# Designing a minibinder against a bacterial DUF1893 domain-containing protein

The site on this bacterial DUF1893 domain-containing protein mixes hydrophobic side chains with charges of both signs, many of them on loops. A binder has to cover the nonpolar patches while leaving nearby charges and backbone groups paired or solvated.

Target sequence: MRHTLELYHGEDLLFCSDGKWLYPLFELEKYLEKPGLEKGDLLVKDKIIGRAAALILVHLGIRNVRAGVLSKPGKDVLLNHGVTYSFEKLVERILCRTEKMLQNEINPEAGYKTINDLIHQNENK

Starting binder, 83 residues: NAELDRLEKYGKENPEKGEELMKMLRKYLEERIKNGEDPSDFEIALHIAGSVISVAAEKYYKAHGRDEEYEKEKEKLKKLVPR

Backbone model:
């Protein structure tokens, strides 16, 4: 996997990002606003997926995910929401603030809102 | 990433050394950054080793009633990680 996050339809790379933290998921969100795009057939490949990334991906309507590293909290989210997923390595947790911050969050819309609000706080600094 | 793979293995074999392990990982990461490396380039290996080490560290600090010290060390480490 060459980029931090990649979006595929079949073997066709439609979008990619090398952004840090959770920013690639919001770049993906903007890309997915394109009309005529069938989200259910798309595959997202992401190097590192924890709970926050998983909640955001569910919020975005992504149904197929491949992780480099998947945390157990991230896996729980994907499993609970019926997302088809695979991974190179499953780990207990990833090293990020959002893994603990969202440790009790099961609702993708609430998780997305929390992270989106956090991003807007950073922009006002 | 041979050194992070060694740290992962060492952490699996020595979970009782959680405090030492956490500090070893942080110091290792600090040294690589000081030498001009970007943690994003070894992010997968970092998070694999980091998972093993953070679990061991959390268990160690909790067992010794030092939860506040664990949180402080965890924050130092997270400032260096791209996630």
């Amino acid at each position: 996997m060459r980029h931090t996050l990649e979006l595929y339809h079949g073997e066709d790379l439609l979008f990619c990002s090398d952004g840090k933290w959770l920013y690639p998921l919001f770049e993906l969100e903007k890309y997915l606003e394109k009309p005529g795009l069938e989200k259910g057939d798309l595959l997202v490949k992401d190097k590192i997926i924890g709970r926050a990334a998983a909640l955001i991906l569910v919020h975005l309507g992504i149904r197929n995910v491949r992780a480099g590293v998947l945390s157990k909290p991230g896996k729980d989210v994907l499993l609970n929401h019926g997302v088809t997923y695979s991974f190179e390595k499953l780990v207990e947790r990833i090293l990020c603030r959002t893994e603990k911050m969202l440790q009790n969050e099961i609702n993708p819309e609430a998780g997305y809102k929390t992270i989106n609000d956090l991003i807007h706080q950073n922009e006002n600094k | 990433n041979a050194e992070l793979d060694r740290l992962e293995k060492y952490g699996k074999e020595n979970p009782e050394k959680g405090e030492e392990l956490m500090k070893m990982l942080r110091k290792y990461l600090e040294e690589r950054i000081k030498n001009g490396e970007d943690p994003s380039d070894f992010e997968i290996a970092l998070h694999i080793a980091g998972s093993v080490i953070s679990v061991a560290a959390e268990k160690y600090y909790k067992a010794h009633g030092r939860d506040e010290e664990y949180e402080k060390e965890k924050e130092k480490l997270k400032k260096l990680v791209p996630r």

All structures and effects here come from computer prediction, and none has experimental confirmation.

Initially, binder helix 3 lies against target Ile48, Val69 and the stretch from Lys89 to Leu95. Helix 4 meets target Leu95 to Lys100, and the tail reaches target Trp21 and Asp46. Every edit is to the binder, and each trial is compared with the baseline, the best design so far.

## Val55→Ile and Leu77→Phe

This variant is annotated as strongly affinity-lowering in the prediction. Ile55 in helix 3 adds target Arg93 to valine's contact with Glu92, while Phe77 in helix 4 stays on target Leu95. Polar links to target Lys20, Lys89 and the Leu95 backbone disappear, suggesting that the extra bulk unsettles the fit.

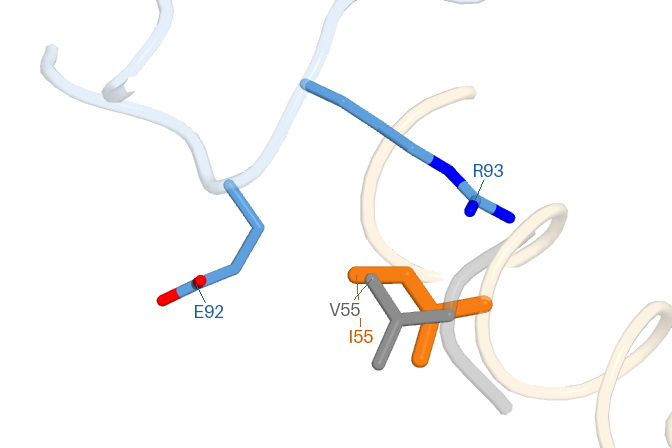
Val55→Ile beside target Glu92 and Arg93, with the old side chain gray, the new one orange and target residues blue. The close-ups each come from a single predicted structure, whose polar contacts are dashed; the description keeps to bonds found in a majority of the models.

## Val81→Ile and Arg83→Ile

In this model, these tail edits appear to leave the binder worse at binding. Ile81 keeps valine's contact with target Leu95. Ile83 packs and backbone-bonds with target Trp21, but gives up arginine's contact with target Ile48 and its salt bridge to Asp46, plausibly the costlier loss.

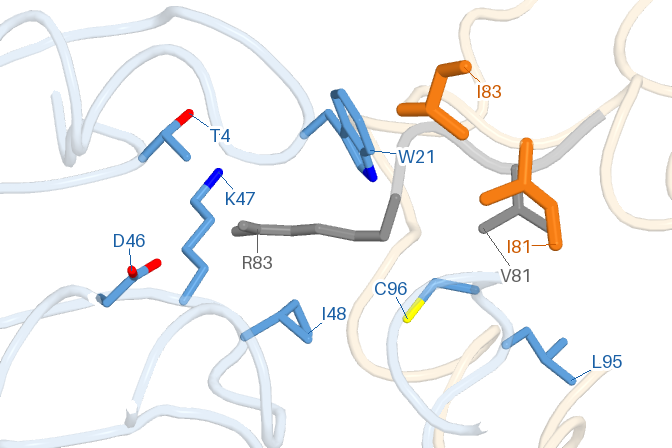
Arg83→Ile and Val81→Ile near target Trp21, Asp46, Ile48 and Leu95.

## Ile48→Asn, Glu58→Gln, Pro82→Thr and Arg83→Ala

The model suggests that these edits leave affinity far lower, with no reliable placement of the binder. Binder Ile48 had covered target Val69 and Lys89, a poor setting for a polar amide. Glu58 and Arg83 had formed salt bridges with target Arg93 and Asp46, and Pro82 a backbone bond with Trp21. No single edit can be blamed.

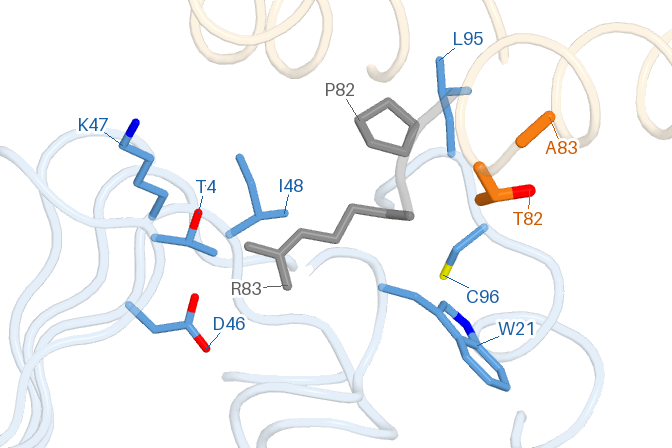
Arg83→Ala and Pro82→Thr, laid onto the earlier design's pose, near target Trp21, Asp46 and Ile48.

## His47→Val and Val81→Gly

Relative to the baseline, this pair is predicted to strongly disfavor complex formation. In helix 3, Val47 touches target Ile48, Val69 and Ile94 but cannot replace histidine's hydrogen bond to the Leu95 backbone. Gly81 loses valine's hold on target Leu95, so both edits withdraw from the same residue.

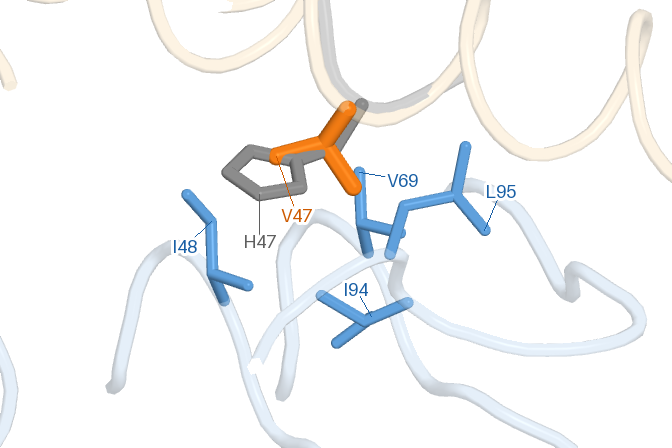
His47→Val among target Ile48, Val69, Ile94 and Leu95.

## Leu25→Tyr and Leu77→Glu

The prediction marks this variant as sharply affinity-lowering, and its docking is uncertain. Leu25 in helix 2 had only grazed target Leu95, whereas Leu77 had rested against it. A carboxylate is probably costly to bury there, though the larger tyrosine may also disturb the binder.

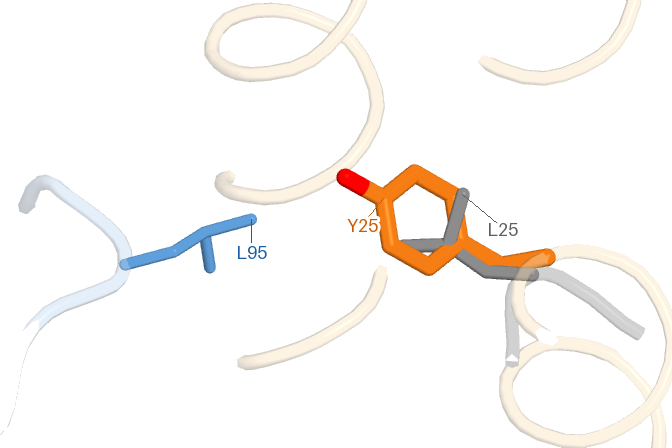
Leu25→Tyr near target Leu95.

## Gly50→Ala and Ser54→Glu

In this model, the binder appears better at binding with these helix 3 edits, and they enter the baseline. Alanine's methyl settles against target Leu95, which glycine hardly reached. Ser54 offered a backbone hydrogen bond to target Arg93; Glu54 forms a salt bridge with it and packs against both Arg93 and Leu95. These gains seem to outweigh binder His47 losing its contacts with Leu95.

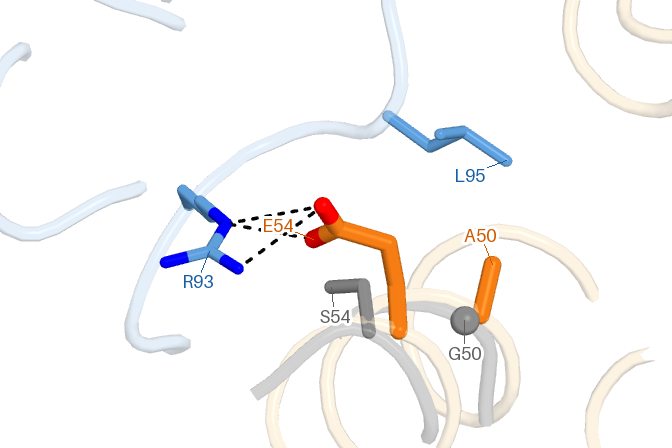
Ser54→Glu and Gly50→Ala beside target Arg93 and Leu95.

## Ile44→Lys, Ser51→Lys, Lys78→Tyr and Arg83→Met

Modelled affinity ends up far lower, and no dependable complex emerges. Ile44 had packed against target Lys47 and Val69, and Ser51 had bonded to the Glu92 and Arg93 backbone. Lysines here may bring crowding and repulsion. Tyr78 replaces a lysine lying on target Leu95 and Cys96, and Met83 cannot bridge to Asp46, so several causes are possible.

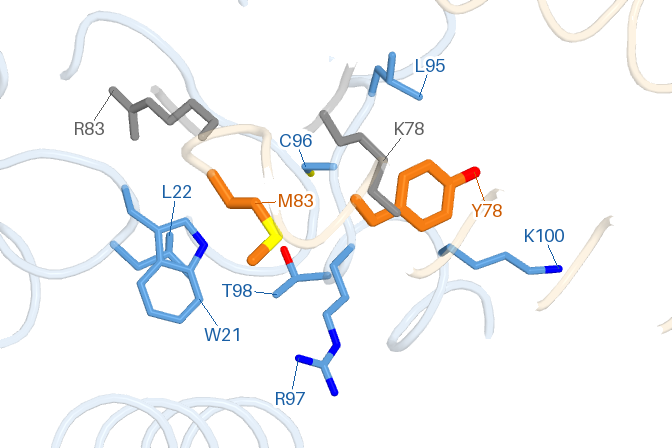
Arg83→Met and Lys78→Tyr near target Trp21, Leu95, Cys96 and Arg97.

## Lys74→Glu and Leu77→Trp

Against the baseline, these helix 4 edits seem to weigh heavily against the predicted complex. Glu74 trades a like-charge approach to target Arg93 for a salt bridge with Lys100, which looks favorable. Trp77 stays on target Leu95, while binder Ile44 loses target Lys47. The indole may be too large, but the contacts do not settle this.

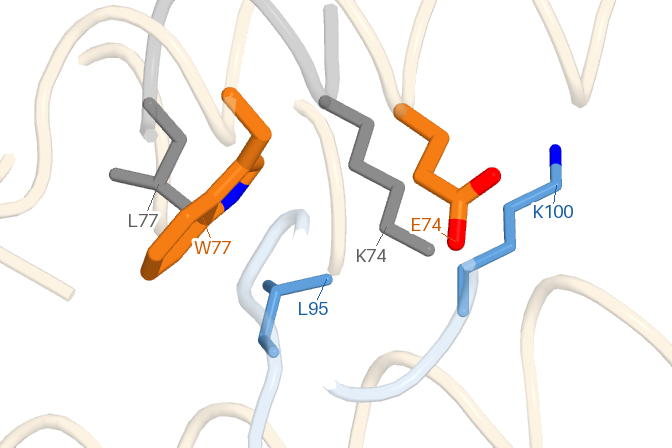
Lys74→Glu and Leu77→Trp beside target Leu95 and Lys100.

## Ile44→Ala and Tyr70→Asn

This variant is annotated as greatly reducing predicted affinity. Ala44 only skims target Ile48 and Val69, where isoleucine had packed against Lys47 and Val69. Asn70 in helix 4 loses a marginal contact with target Arg93. The lost hydrophobic cover at position 44 is the likelier cause.

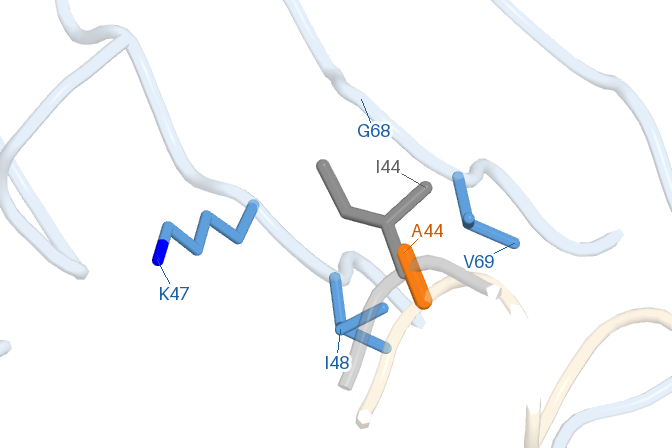
Ile44→Ala near target Lys47, Ile48, Gly68 and Val69.

## Asn1→Gln, Leu25→Ile, Asp41→Glu and Glu54→Ser

In this model, the binder appears much worse at binding and cannot be placed with confidence. Only Glu54 had steady contacts, including its salt bridge to target Arg93. Yet the starting design docks with Ser54, so the other edits or the retained Ala50 may contribute.

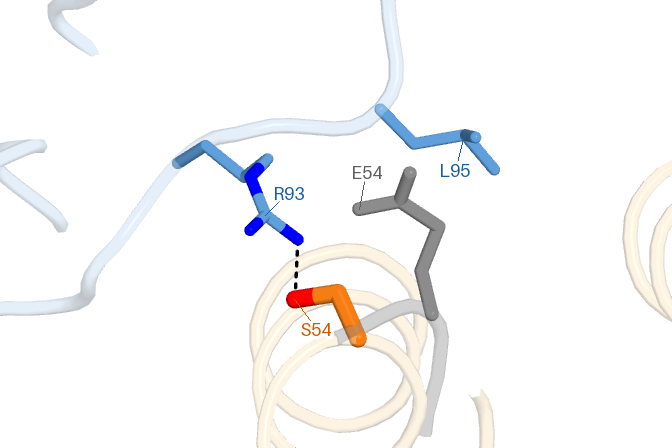
Glu54→Ser beside target Arg93 and Leu95.

## Val55→Tyr and Glu71→Gln

The model suggests that this pair leaves affinity far below the baseline. Tyr55 keeps valine's contact with target Glu92 but drops Arg93, and binder Ser51 loses its bond to the Glu92 backbone, perhaps displaced by the ring. Neutral Gln71 in helix 4 forfeits the salt bridge to target Lys100.

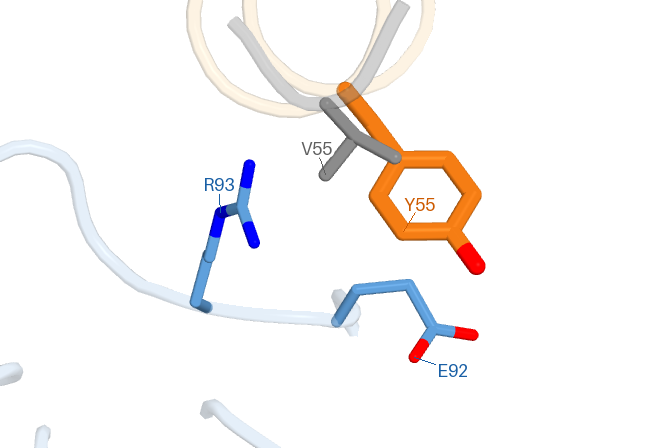
Val55→Tyr beside target Glu92 and Arg93.

## Ser51→Thr and Lys78→Arg

These edits are predicted to strongly disfavor complex formation. Thr51 still touches target Val91 and bonds to the Arg93 backbone, but loses serine's bond to Glu92, possibly because its methyl constrains the hydroxyl. Arg78 shifts from target Leu95 and Cys96 to Cys96 and Arg97, and binder Glu54 also leaves Leu95.

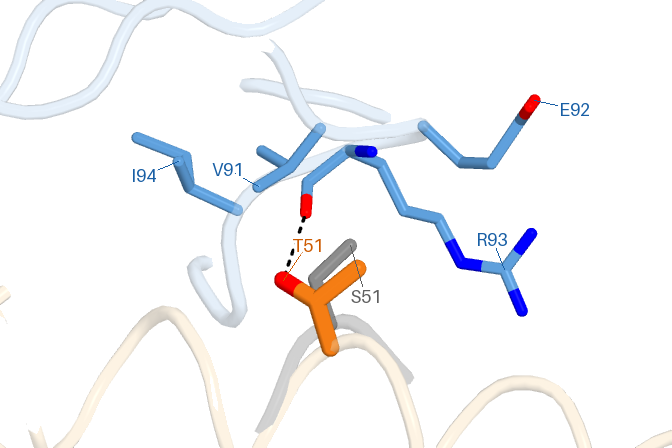
Ser51→Thr beside target Val91, Glu92, Arg93 and Ile94.

## His47→Arg and Leu77→Phe

The computed effect of this variant is strongly affinity-lowering. Arg47 keeps histidine's contacts with target Ile48 and Ile94 and adds a bond to the Leu95 backbone. Phe77 remains on Leu95, but binder Ala50 loses it. Two larger side chains may crowd this leucine.

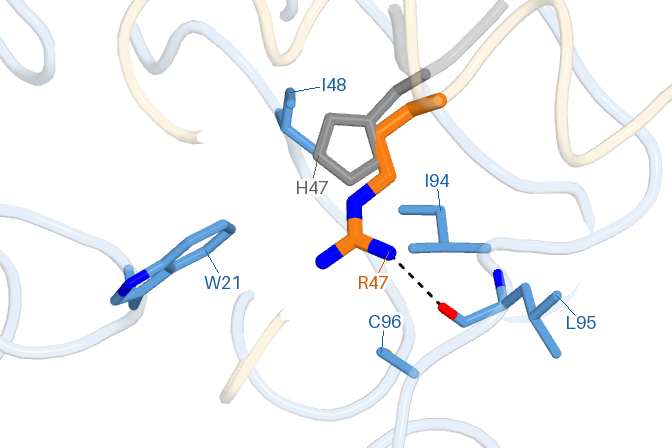
His47→Arg among target Ile48, Ile94 and Leu95.

## His47→Gln and Ile48→Val

In this model, these edits appear to improve binding, and both are carried forward. Gln47 keeps target Ile48, exchanges Ile94 for Leu95 and bonds to the Leu95 backbone. Binder Val48 retains target Lys89 but releases Val69, while binder Lys74 and Lys78 gain salt bridges to target Glu99. Arg47 made the same backbone bond, so the slimmer overall fit may matter more than the bond itself.

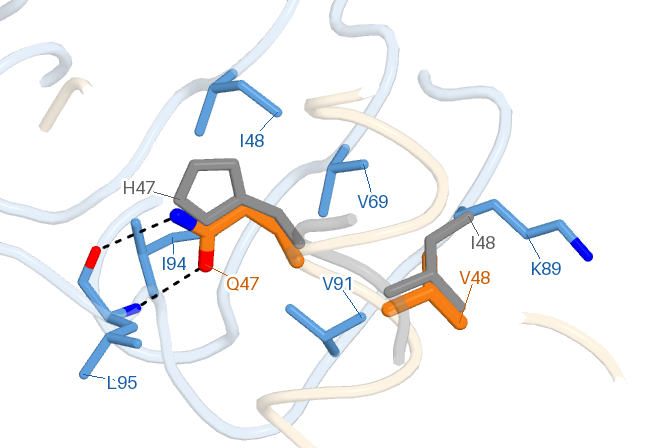
His47→Gln and Ile48→Val near target Ile48, Val69, Lys89 and Leu95.

## Tyr28→Glu, Ile44→Tyr, Ala50→Gly and Lys78→Phe

The model suggests that this set leaves affinity higher, and it becomes the baseline. Tyr44 extends isoleucine's contacts with target Lys47 and Val69 to Gly68, Glu88 and Lys89, and hydrogen-bonds to Glu88. Phe78 gives up the Glu99 salt bridge but covers target Leu95, Cys96 and Arg97. Gly50 barely reaches Leu95, and position 28 in helix 2 stays off the interface. The broader aromatic packing plausibly drives the gain, though no edit is isolated.

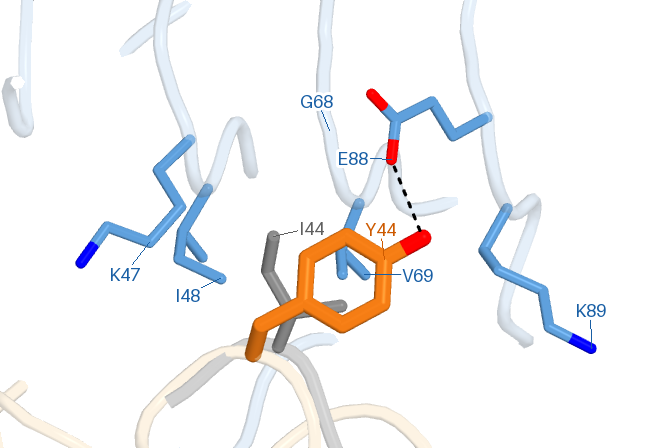
Ile44→Tyr among target Lys47, Gly68, Val69, Glu88 and Lys89.

## Glu43→Gln, Gly50→Ser, Glu58→Lys and Leu77→Phe

Relative to the baseline, these edits seem to strongly disfavor the modelled complex, and the binder shifts. Gln43 stays on target Ile48 and bonds to the Leu95 backbone, while binder Gln47 loses both contacts. Ser50 remains marginal, and Phe77 meets target Leu95 more fully than leucine did. Lys58 breaks the salt bridge with target Arg93, a likely contributor.

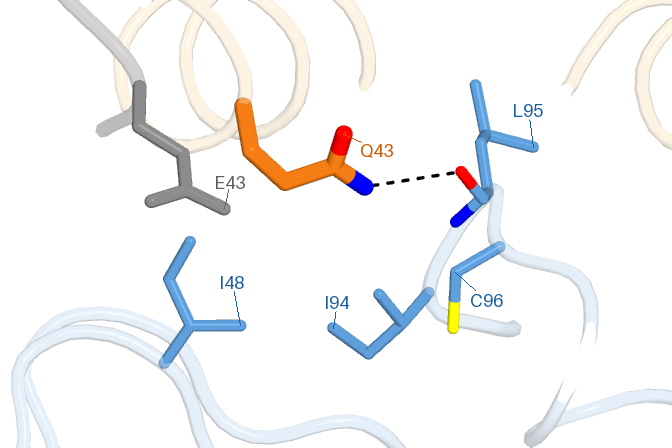
Glu43→Gln near target Ile48, Ile94, Leu95 and Cys96.

## Gln47→Glu and Lys74→Met

This variant is annotated as lowering predicted affinity. Glu47 keeps glutamine's contacts and adds target Val69 and Ile94, but placing a charge among hydrophobic residues probably carries a desolvation cost. Met74 removes a like-charge approach to target Lys100 yet only brushes Leu95. Binder Arg83 also loses its hydrogen bonds with target Trp21.

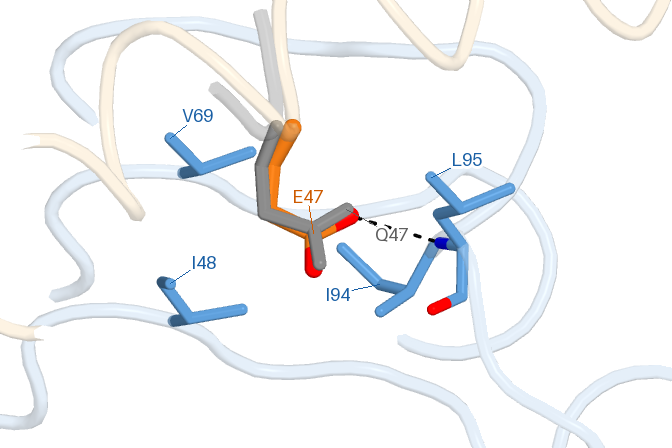
Gln47→Glu among target Ile48, Val69, Ile94 and Leu95.

## The resulting design and what the target asks for

The best design carries Tyr28→Glu, Ile44→Tyr, His47→Gln, Ile48→Val, Ser54→Glu and Lys78→Phe. It is predicted to bind far better than the start, with a confidently modelled interface.

Final sequence: NAELDRLEKYGKENPEKGEELMKMLRKELEERIKNGEDPSDFEYALQVAGSVIEVAAEKYYKAHGRDEEYEKEKEKLFKLVPR

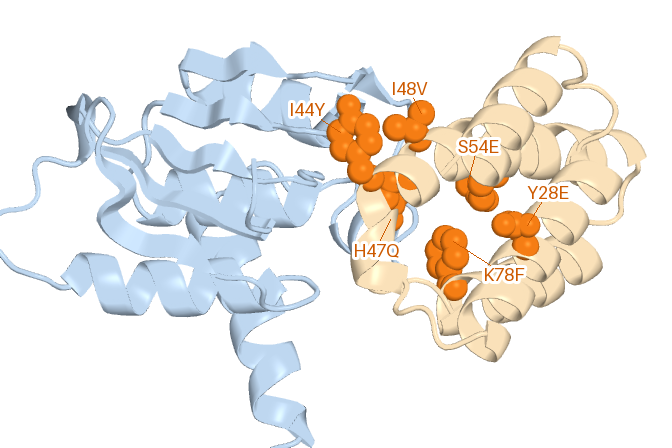
The final complex, with the target pale blue, the binder pale orange and side chains that differ from the start as orange spheres.

Because edits always came in groups, individual preferences remain inferences. The predictions favor aromatic cover at two binder positions: Tyr44 over target Val69 with a hydrogen bond to Glu88, and Phe78 across Leu95 to Arg97. Along helix 3 they favor neutral Gln47 and small Ser51 for bonding to target backbone, compact valines at 48 and 55, and glycine or alanine at 50. Charge works best when paired, with binder Glu54 and Glu58 at target Arg93, Asp38 at Lys20 and Glu75 at Arg97. In the tail, they favor keeping Val81 on target Leu95 and Arg83 beside Trp21.

The predictions argue against charge at binder position 47, alanine or lysine at 44, larger residues at 51 or 55, and removing the acids facing target Arg93. Every variant replacing binder Leu77, whether with an aromatic or an acid, is predicted to bind far worse, so leucine is the safest choice there.